User: The target is a zinc finger CGNR domain-containing protein from Bacteroidota.

Target sequence: MKTITTVETMTLDGGTACLDFINSGYDREHGVVVERLHSYEDLLVLAGRIDLLEPAILKTLHRQVSKSPALANKALAFARQARVLLYQLFTGETDMLPEVNTLFADALRYRVLKKGDAGLSFTADVLPAGLPAPVWLLVLDAYLLIERGEFPLVRQCPRCSWLFVDRSKSHRRKWCSMESCGNSQKTKSYYQRKKATSGDE

Starting antibody Fv, numbered sequentially along each chain: VH: QVQLVQSGAEVKKPGASVKVSCKASGYNFESNQMHWVRQAPGQGLEWMGWIYPASGDTNYAQKFQGRVTMTRDTSISTAYMELSRLRSDDTAVYYCARGADIYKDGATGAFDYWGQGTLVTVSS VL: DIQMTQSPSSLSASVGDRVTITCRASQSVYTFLNWYQQKPGKAPKLLIYAASKLQSGVPSRFSGSGSGTDFTLTISSLQPEDFATYYCQQDFFTVYTFGQGTKVEIK

Computed backbone of the complex, before any changes:
């Protein structure tokens, strides 16, 4: 049964924020590109679901949308552009590396040292960015995924094209989710074998 | 079918103010930003700012902050740009320009329709 | 503010020539870049938006390319009606700026 998901109903199978963001633009079930972010408000829904931003910042961004819908739509266009670049990066395309490097450099301007209980650590201060703030945090998540050595663990699901981080002990996880794509493939194989044996009758 | 019609040419003395009008037709006036762009004689284009007619929110280029006021009257689909404390280097053609339809791939800062221009001459 | 620098400031060309105009931004504007054509005494006309997308009604001999800081407007085969001044304009978020213009003249 085909079920078109929304940003509210999609499963979060990427394993990190930037992969869930990438997956918001693709069909889980048949490899067809499906856009789930139809508005900037949809980006804020996703940001809330993946705990990308503090609730106070989300509230501030919602207010900024009302003051200038044109700027919100521009921020959505920027988000979609960043998503394409990150998708190309994680699927092995290198033609756009200069653009990806620029995107990372710009996002890194929001990383600041902050004194906490455990001493100094880097954090992200995106409040000055305004409506683009969720994009910079998602780009920073991609940067940090690569910096901590997890780039080779990013897999693309052979059924639905979704990206995920394989943190399994074997590092041989094939599907973005057993419940969504792994079991669906096994069920299809079972019916095809059953259909072939029935046809011998 | 989209049409932006501006008020006529004006001659002003230094220190005065000018208010240029831009009447829109052929689309929903409240749905798109209205931008103002000027061009001094023999010179290039200079963005001055925008107004969003539905909310009245504005954003001005830093150069004009404190001297420009952009307003609108939604009942007559008309945008206004007022520039105060005029100087001789404010002599220019002033254009209103519609921000592109926001449904076009998010390209809201491109100017797809322009008024005919209003020449403002500032001379002593 | 993001500065936009066009090159060349002017050029002379013949009908049928391939014309290339460049625009450089002082910092990345990603693909938030537009191109306009302006003839003397007329308002500008939008040609290209989002770096490479052709505005409706604009002939296919016009094309745009680039991203980040370096952008190009190309006219594949110059026509008599293409002699004009061309402007790039960045629209990355709240403040917009134009390049200084490139005048394309008949040779």
């Amino acid at each position: 049964m085909k079920t078109i998901t929304t940003v509210e109903t999609m499963t979060l199978d990427g394993g990190t924020a930037c992969l869930d963001f990438i997956n918001s633009g693709y069909d889980r079930e048949h490899g067809v590109v499906v856009e789930r972010l139809h508005s900037y408000e949809d980006l804020l829904v996703l940001a809330g679901r993946i705990d990308l931003l503090e609730p106070a910042i989300l509230k501030t961004l919602h207010r900024q949308v009302s003051k200038s819908p044109a700027l919100a739509n521009k921020a959505l266009a920027f988000a979609r552009q960043a998503r394409v670049l990150l998708y190309q990066l994680f699927t092995g395309e290198t033609d756009m590396l200069p653009e990806v490097n620029t995107l990372f450099a710009d996002a890194l301007r929001y990383r600041v040292l902050k004194k906490g209980d455990a001493g100094l650590s880097f954090t992200a201060d995106v409040l000055p960015a305004g409506l683009p703030a969720p994009v910079w945090l998602l780009v920073l998540d991609a940067y940090l995924l690569i910096e901590r050595g997890e780039f080779p663990l990013v897999r693309q699901c052979p059924r639905c094209s979704w990206l995920f981080v394989d943190r399994s002990k074997s590092h041989r996880r094939k599907w973005c989710s057993m419940e969504s794509c792994g079991n669906s493939q096994k069920t299809k194989s079972y019916y095809q074998r059953k259909k072939a044996t029935s046809g011998d009758e | 079918q989209v049409q932006l019609v501006q008020s006529g040419a004006e001659v002003k003395k230094p220190g005065a103010s000018v208010k240029v009008s831009c009447k829109a037709s052929g689309y929903n006036f409240e749905s798109n930003q209205m931008h103002w762009v000027r061009q001094a004689p023999g010179q290039g284009l200079e963005w001055m700012g925008w107004i969003y007619p539905a909310s009245g929110d504005t954003n001005y280029a830093q150069k004009f902050q404190g001297r420009v006021t952009m307003t609108r009257d939604t009942s007559i689909s008309t945008a206004y740009m007022e520039l105060s404390r005029l100087r001789s280097d404010d002599t220019a053609v002033y254009y209103c320009a519609r921000g592109a339809d926001i449904y076009k791939d998010g390209a809201t800062g491109a100017f797809d329709y322009w008024g005919q221009g209003t020449l403002v001459t500032v001379s002593s | 503010d993001i500065q936009m620098t066009q090159s060349p400031s002017s050029l002379s060309a013949s009908v049928g020539d391939r014309v290339t105009i460049t625009c450089r931004a002082s910092q990345s504007v990603y693909t938030f870049l537009n191109w306009y054509q302006q003839k003397p005494g007329k308002a500008p006309k939008l040609l290209i938006y989002a770096a490479s997308k052709l505005q409706s009604g604009v002939p296919s001999r016009f094309s745009g390319s680039g991203s980040g800081t370096d952008f190009t407007l190309t006219i594949s085969s110059l026509q008599p009606e293409d002699f004009a001044t061309y402007y790039c304009q960045q629209d990355f978020f709240t403040v917009y700026t134009f390049g200084q213009g490139t005048k394309v003249e008949i040779k």

Advisor: All structures and binding changes here are computed predictions, not measurements.

User: Take heavy-chain Ile102 to Gly and Gly106 to Ser, with light-chain Asp91 to Ser. Ile102 packs against target Asn73, Gly106 grazes Ala77, and Asp91 has a backbone hydrogen bond with Lys74. Does this mutant improve predicted binding?

Advisor: No, it is a large predicted regression. Ser91 keeps the bond, but Gly102 only brushes Asn73, Ser106 makes no lasting contact, and heavy-chain Asp57 leaves target Lys67. Losing both packing and a negative charge near Lys74 may contribute.

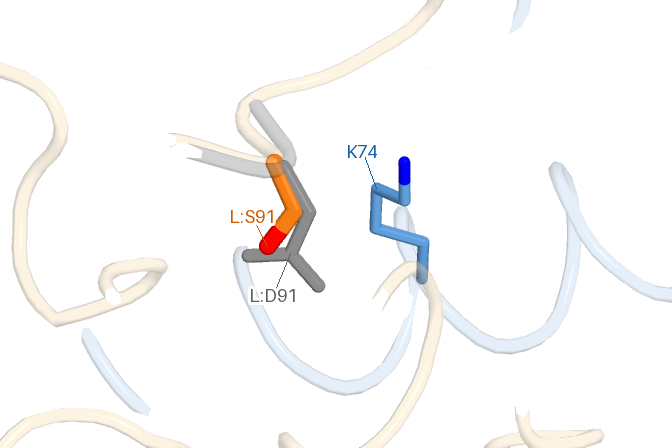
Light-chain Asp91 to Ser beside target Lys74, with the old side chain gray, the new one orange and target residues blue. The close-ups each come from a single predicted structure, whose polar contacts are dashed; the text goes by what most predictions agree on, which may be fewer bonds.

User: Light-chain Tyr30 packs against target Phe78, Leu103 and Trp136 and hydrogen-bonds to Asp106. Which way does Tyr30 to Ile, with light-chain Asp91 to Tyr, push predicted binding?

Advisor: Sharply downward, with no reliable pose. Isoleucine lacks the ring and hydroxyl that suit this greasy patch with its polar edge, though Tyr91 could also crowd Lys74.

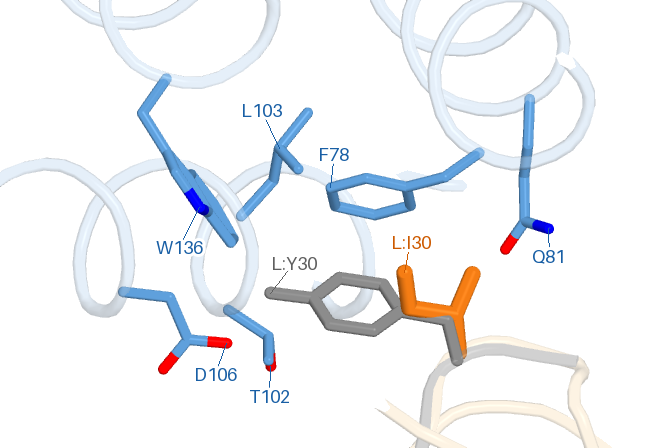
Light-chain Tyr30 to Ile, overlaid on the earlier pose, near target Phe78, Leu103, Asp106 and Trp136.

User: Light-chain Phe32 lies against target Lys74, Ala77 and Phe78, and Phe92 against Phe78. Do Phe32 to Val and Phe92 to Asn give better predicted affinity?

Advisor: No, far poorer, and the antibody's placement is uncertain. Removing two rings probably strips much of the hydrophobic cover from Phe78.

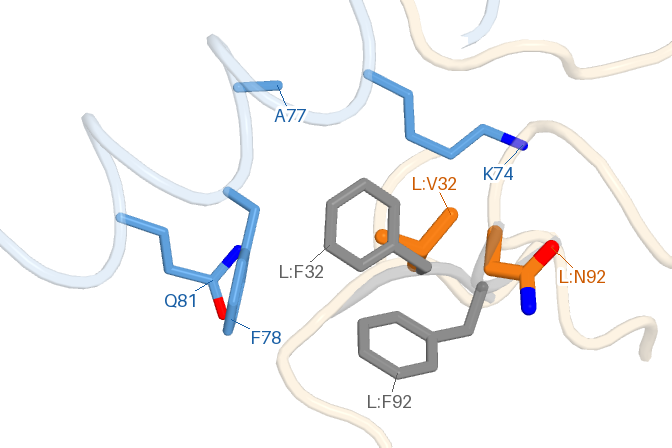
Light-chain Phe32 to Val and Phe92 to Asn, overlaid on the earlier pose, near target Lys74, Ala77 and Phe78.

User: Consider heavy-chain Ser55 to Asn with light-chain Tyr30 to Phe and Phe93 to Ala. Ser55 grazes target Lys67, while Phe93 contacts Lys74, Ala75, Phe78 and Pro132. Would you estimate stronger, weaker or preserved binding?

Advisor: Much weaker, by this estimate, with no dependable pose. Phe30 cannot hydrogen-bond to target Asp106, and Ala93 is probably too small for the space the ring fills. Their separate effects are unknown.

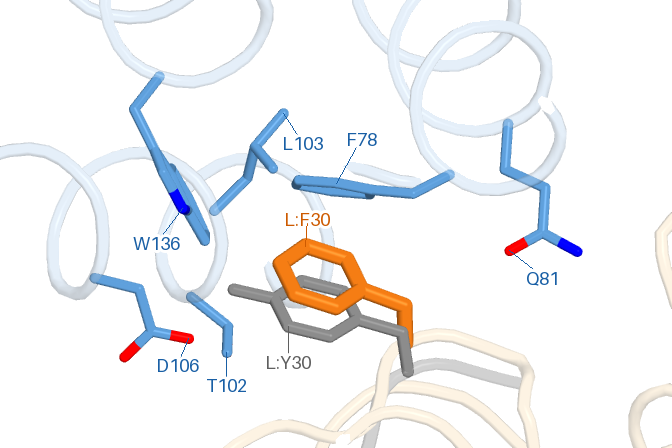
Light-chain Tyr30 to Phe near target Phe78, Leu103, Asp106 and Trp136.

User: Next are heavy-chain Asp105 to Glu and light-chain Tyr30 to Asn and Tyr96 to His. Asp105 has no stable target contact, and Tyr96 hydrogen-bonds to target Lys74. Is this a predicted improvement?

Advisor: No, a severe regression, leaving the binding mode unresolved. Asn30 is polar but short, so it probably cannot replace tyrosine's hydrophobic packing, although the other mutations may share the blame.

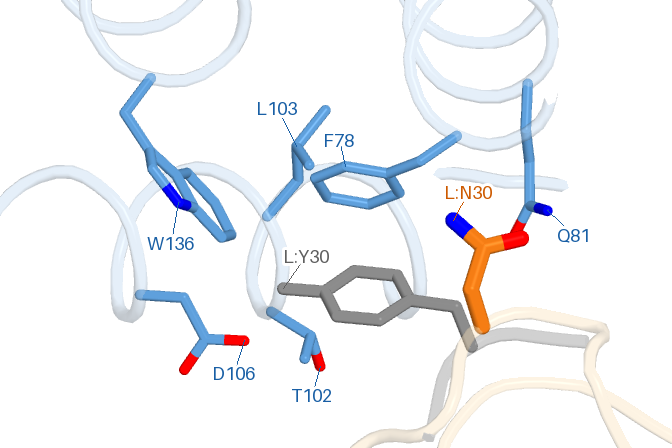
Light-chain Tyr30 to Asn, overlaid on the earlier pose, near target Phe78, Leu103, Asp106 and Trp136.

User: Heavy-chain Asp57 rests against target Lys67. In which direction do heavy-chain Asp57 to Tyr and Gly106 to Asn, plus light-chain Tyr96 to Phe, move predicted binding?

Advisor: Downward. Tyr57 still meets Lys67, Asn106 finds no steady partner, and Phe96 loses the hydrogen bond to Lys74. The mutant may suffer from offering less polar support to both lysines.

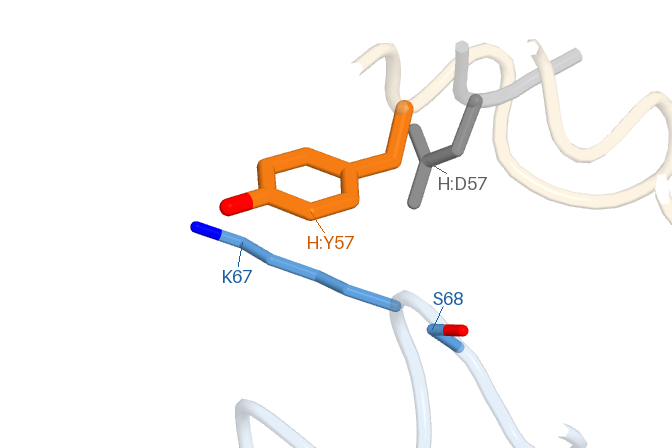
Heavy-chain Asp57 to Tyr beside target Lys67 and Ser68.

User: Light-chain Thr94 skims target Leu71, and Phe92 sits on Phe78. Do Phe92 to Val and Thr94 to Lys beat the working design's predicted affinity?

Advisor: No, they fall far short, and no trustworthy pose emerges. Valine may be too short for Phe78, while lysine brings charge toward a hydrophobic leucine.

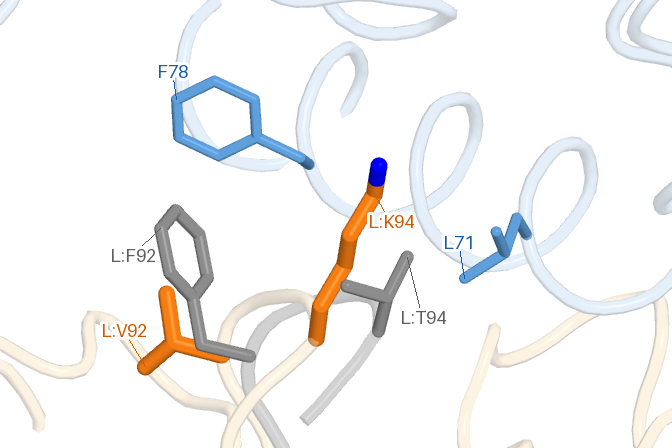
Light-chain Phe92 to Val and Thr94 to Lys near target Leu71 and Phe78.

User: What is your estimate for heavy-chain Ile102 to Thr with light-chain Phe92 to Ile, at the contacts with target Asn73 and Phe78 respectively?

Advisor: Predicted binding weakens greatly. Thr102 disengages, and Ile92 leaves Phe78, merely grazing Lys74. Light-chain Tyr30 also loses Trp136, while Phe32 and Phe93 lose their packing on Lys74. The ring at 92 may brace the whole aromatic cluster.

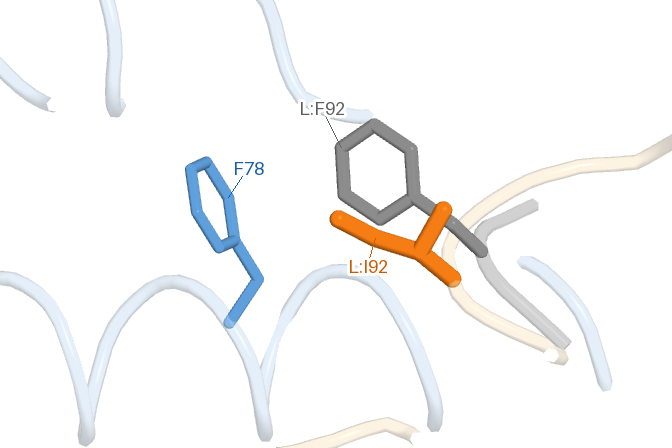
Light-chain Phe92 to Ile beside target Phe78.

User: Take heavy-chain Gly106 to Asp with light-chain Asp91 to Glu and Tyr96 to Asn. Gly106 skims target Ala77, and the other two hydrogen-bond to Lys74. Does predicted binding improve?

Advisor: Yes, and this becomes the working design with all three mutations. Glu91 keeps the backbone bond and adds a salt bridge to Lys74, while heavy-chain Asp106 and light-chain Asn96 have no stable target contact. The charge pairing plausibly outweighs the lost tyrosine bond, though no mutation is tested alone.

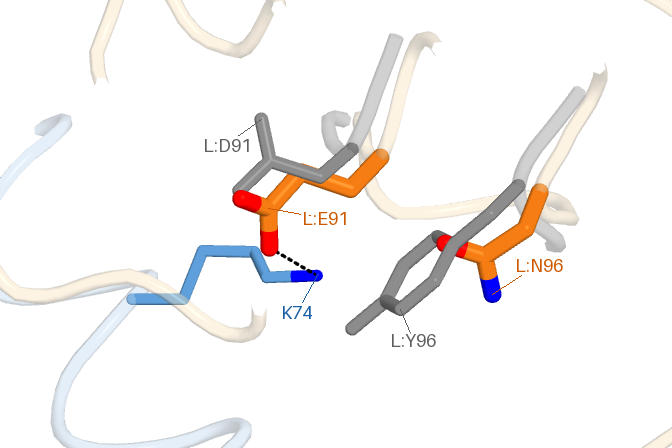
Light-chain Asp91 to Glu and Tyr96 to Asn around target Lys74.

User: Heavy-chain Tyr52 lies on target Pro69, and light-chain Phe92 and Phe93 both contact Phe78. Where do Tyr52 to His, Phe92 to Leu and Phe93 to Pro send predicted binding?

Advisor: Steeply downward, with no convincing pose. Two rings disappear from around Phe78, and proline may also distort the loop.

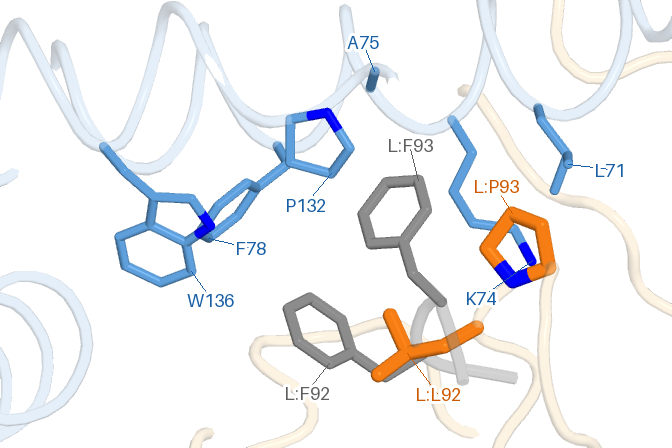
Light-chain Phe92 to Leu and Phe93 to Pro, overlaid on the earlier pose, near target Lys74, Ala75, Phe78 and Pro132.

User: In the working design, heavy-chain Lys104 has a backbone hydrogen bond with target Arg80, and Ala107 packs against Asn73. Do Lys104 to Asn and Ala107 to Gly give better predicted affinity?

Advisor: Yes, and both join the working design. Asn104 makes a backbone hydrogen bond with Asn73, and Gly107 lightly touches Asn73, Lys74 and Ala77. Heavy-chain Ile102 gains packing on Pro69 and Ala70, plus its own backbone bond with Asn73. Less bulk, and less positive charge near Arg80, may let the loop settle against the helix.

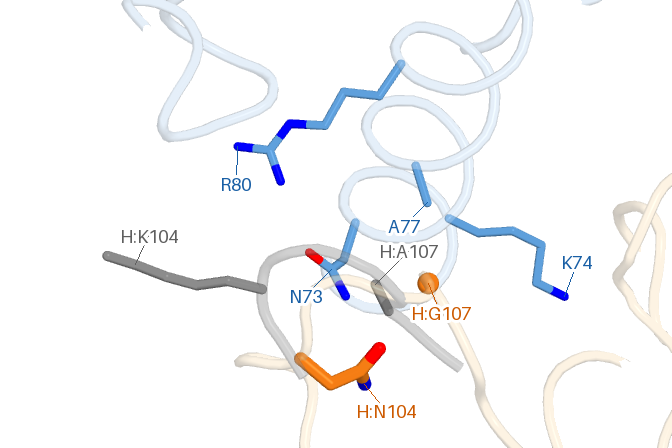
Heavy-chain Lys104 to Asn and Ala107 to Gly near target Asn73, Lys74, Ala77 and Arg80.

User: Heavy-chain Ser55 now hydrogen-bonds to the backbone of target Lys67, while Tyr52 packs on Pro69 and Asp57 on Lys67. How would you estimate binding for Tyr52 to Gln, Ser55 to Glu and Asp57 to Gln?

Advisor: Weaker, by this estimate. Both glutamines keep their partners, but Glu55 loses the hydrogen bond and only brushes Ser66. Serine's short hydroxyl side chain probably suits that backbone better, and the lost ring and aspartate could matter too.

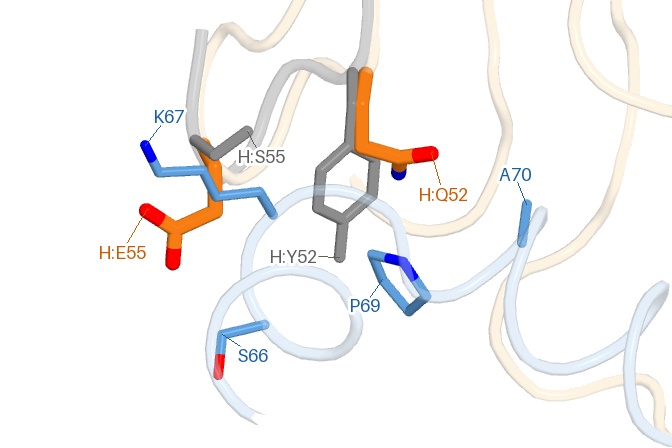
Heavy-chain Tyr52 to Gln and Ser55 to Glu near target Ser66, Lys67 and Pro69.

User: Heavy-chain Ile102 engages target Pro69, Ala70 and Asn73, and light-chain Glu91 packs against, hydrogen-bonds to and salt-bridges Lys74. Are Ile102 to Pro and Glu91 to Asp a predicted improvement?

Advisor: No, predicted binding is about the same, so the working design stands. Pro102 keeps isoleucine's contacts, and Asp91 loses the packing but retains the backbone bond and salt bridge. Heavy-chain Asn104 and Gly107 add hydrogen bonds to Asn73 and Lys74 respectively. In this setting, charge at 91 seems to matter more than length.

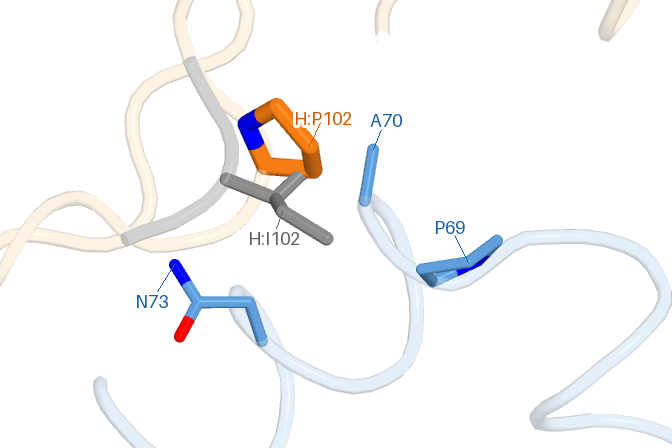
Heavy-chain Ile102 to Pro near target Pro69, Ala70 and Asn73.

User: Which way do heavy-chain Tyr52 to Phe, on target Pro69, and light-chain Glu91 to Ser, at Lys74, push predicted binding?

Advisor: Downward. Phe52 still packs on Pro69, whereas Ser91 keeps only the backbone bond. Light-chain Phe32, Phe93 and Thr94 gain contacts with Ala77, Lys74 and Leu71 respectively, but these apparently cannot offset the missing salt bridge.

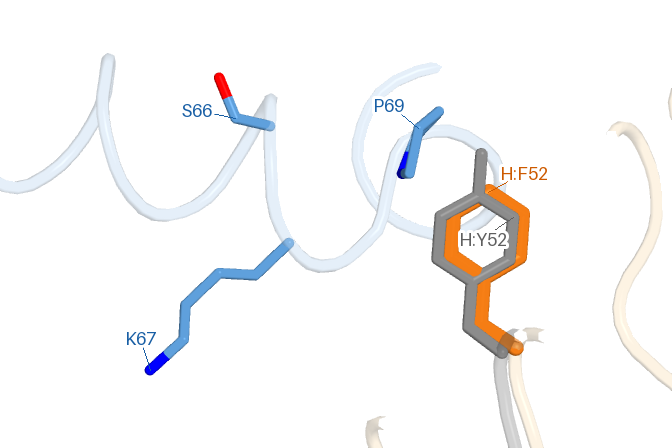
Heavy-chain Tyr52 to Phe near target Ser66, Lys67 and Pro69.

User: Heavy-chain Asn104 has its backbone bond with target Asn73. Does Asn104 to Arg, paired with light-chain Glu91 to Ser, give better predicted affinity?

Advisor: No, much poorer. The salt bridge disappears again, Arg104 holds no steady contact, and heavy-chain Ile102 slips off Pro69, though light-chain Phe32 gains Ala77. The steeper drop than in the previous mutant suggests that a long positive side chain at 104 fits badly near target Arg80.

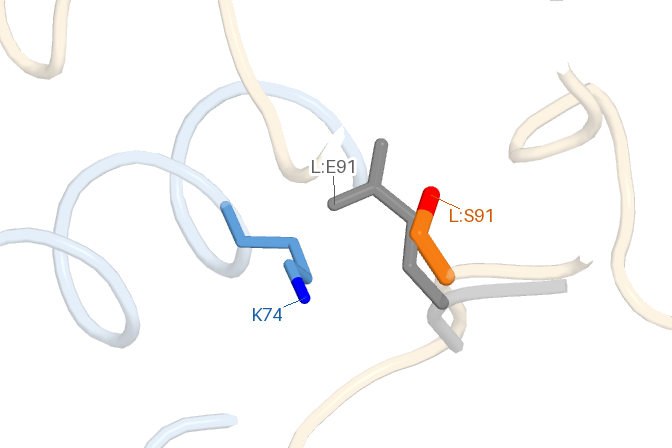
Light-chain Glu91 to Ser beside target Lys74.

User: Heavy-chain Asp57 contacts target Lys67, and Gly107 skims Asn73, Lys74 and Ala77. What is your binding estimate for Asp57 to Glu with Gly107 to Leu?

Advisor: It weakens, by this estimate. Glu57 stays on Lys67, but Leu107 makes no lasting contact, and heavy-chain Ile102 loses its hold on Pro69, Ala70 and Asn73. Leucine's bulk probably displaces the loop.

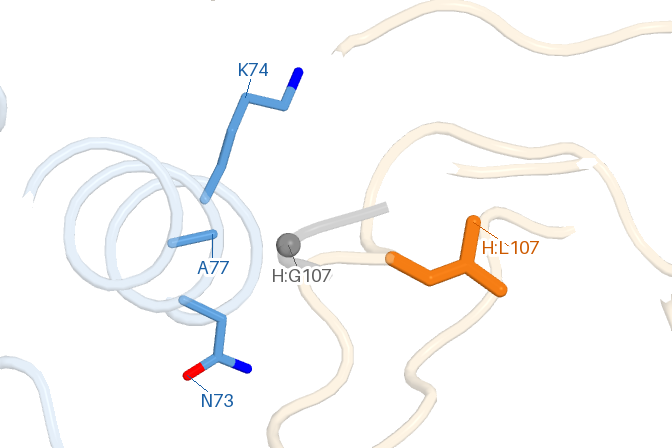
Heavy-chain Gly107 to Leu near target Asn73, Lys74 and Ala77.

User: Which design is best overall, and what does this target want?

Advisor: The best carries heavy-chain Lys104 to Asn, Gly106 to Asp and Ala107 to Gly, with light-chain Asp91 to Glu and Tyr96 to Asn. It is predicted to bind far better than the start, with a confidently modelled interface.

Its sequence is: VH: QVQLVQSGAEVKKPGASVKVSCKASGYNFESNQMHWVRQAPGQGLEWMGWIYPASGDTNYAQKFQGRVTMTRDTSISTAYMELSRLRSDDTAVYYCARGADIYNDDGTGAFDYWGQGTLVTVSS VL: DIQMTQSPSSLSASVGDRVTITCRASQSVYTFLNWYQQKPGKAPKLLIYAASKLQSGVPSRFSGSGSGTDFTLTISSLQPEDFATYYCQQEFFTVNTFGQGTKVEIK

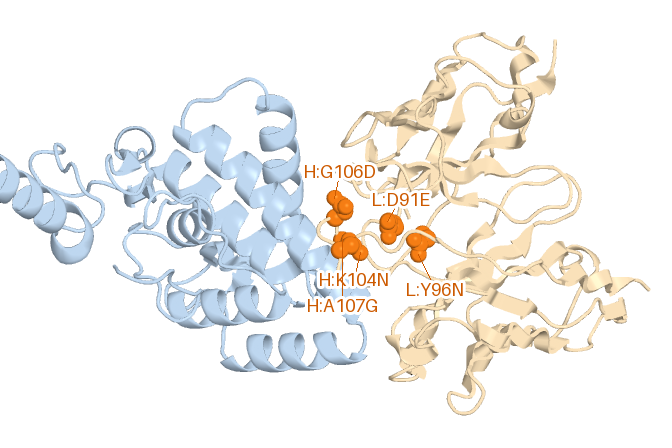
The whole final complex, with the target pale blue, the binder pale orange and side chains differing from the start as orange spheres.

The predictions favor light-chain aromatics around target Phe78: Tyr30, which also hydrogen-bonds to target Asp106, and Phe32, Phe92 and Phe93. Light-chain 91 does best as an acid paired with Lys74, and Thr31 hydrogen-bonds to Gln81.

On the heavy chain, they favor nonpolar Ile or Pro at 102, neutral Asn at 104 and tiny Gly at 107, with Asp105 salt-bridging target Arg80. Gln33, Trp50, Tyr52, Ser55 and Asp57 cover the target from Lys67 to Leu71.

Since these mutations come in combinations, single-position lessons are inferences. The predictions argue against shrinking the light-chain aromatics, neutralizing light-chain 91, or placing positive charge at heavy-chain 104 or bulk at 107.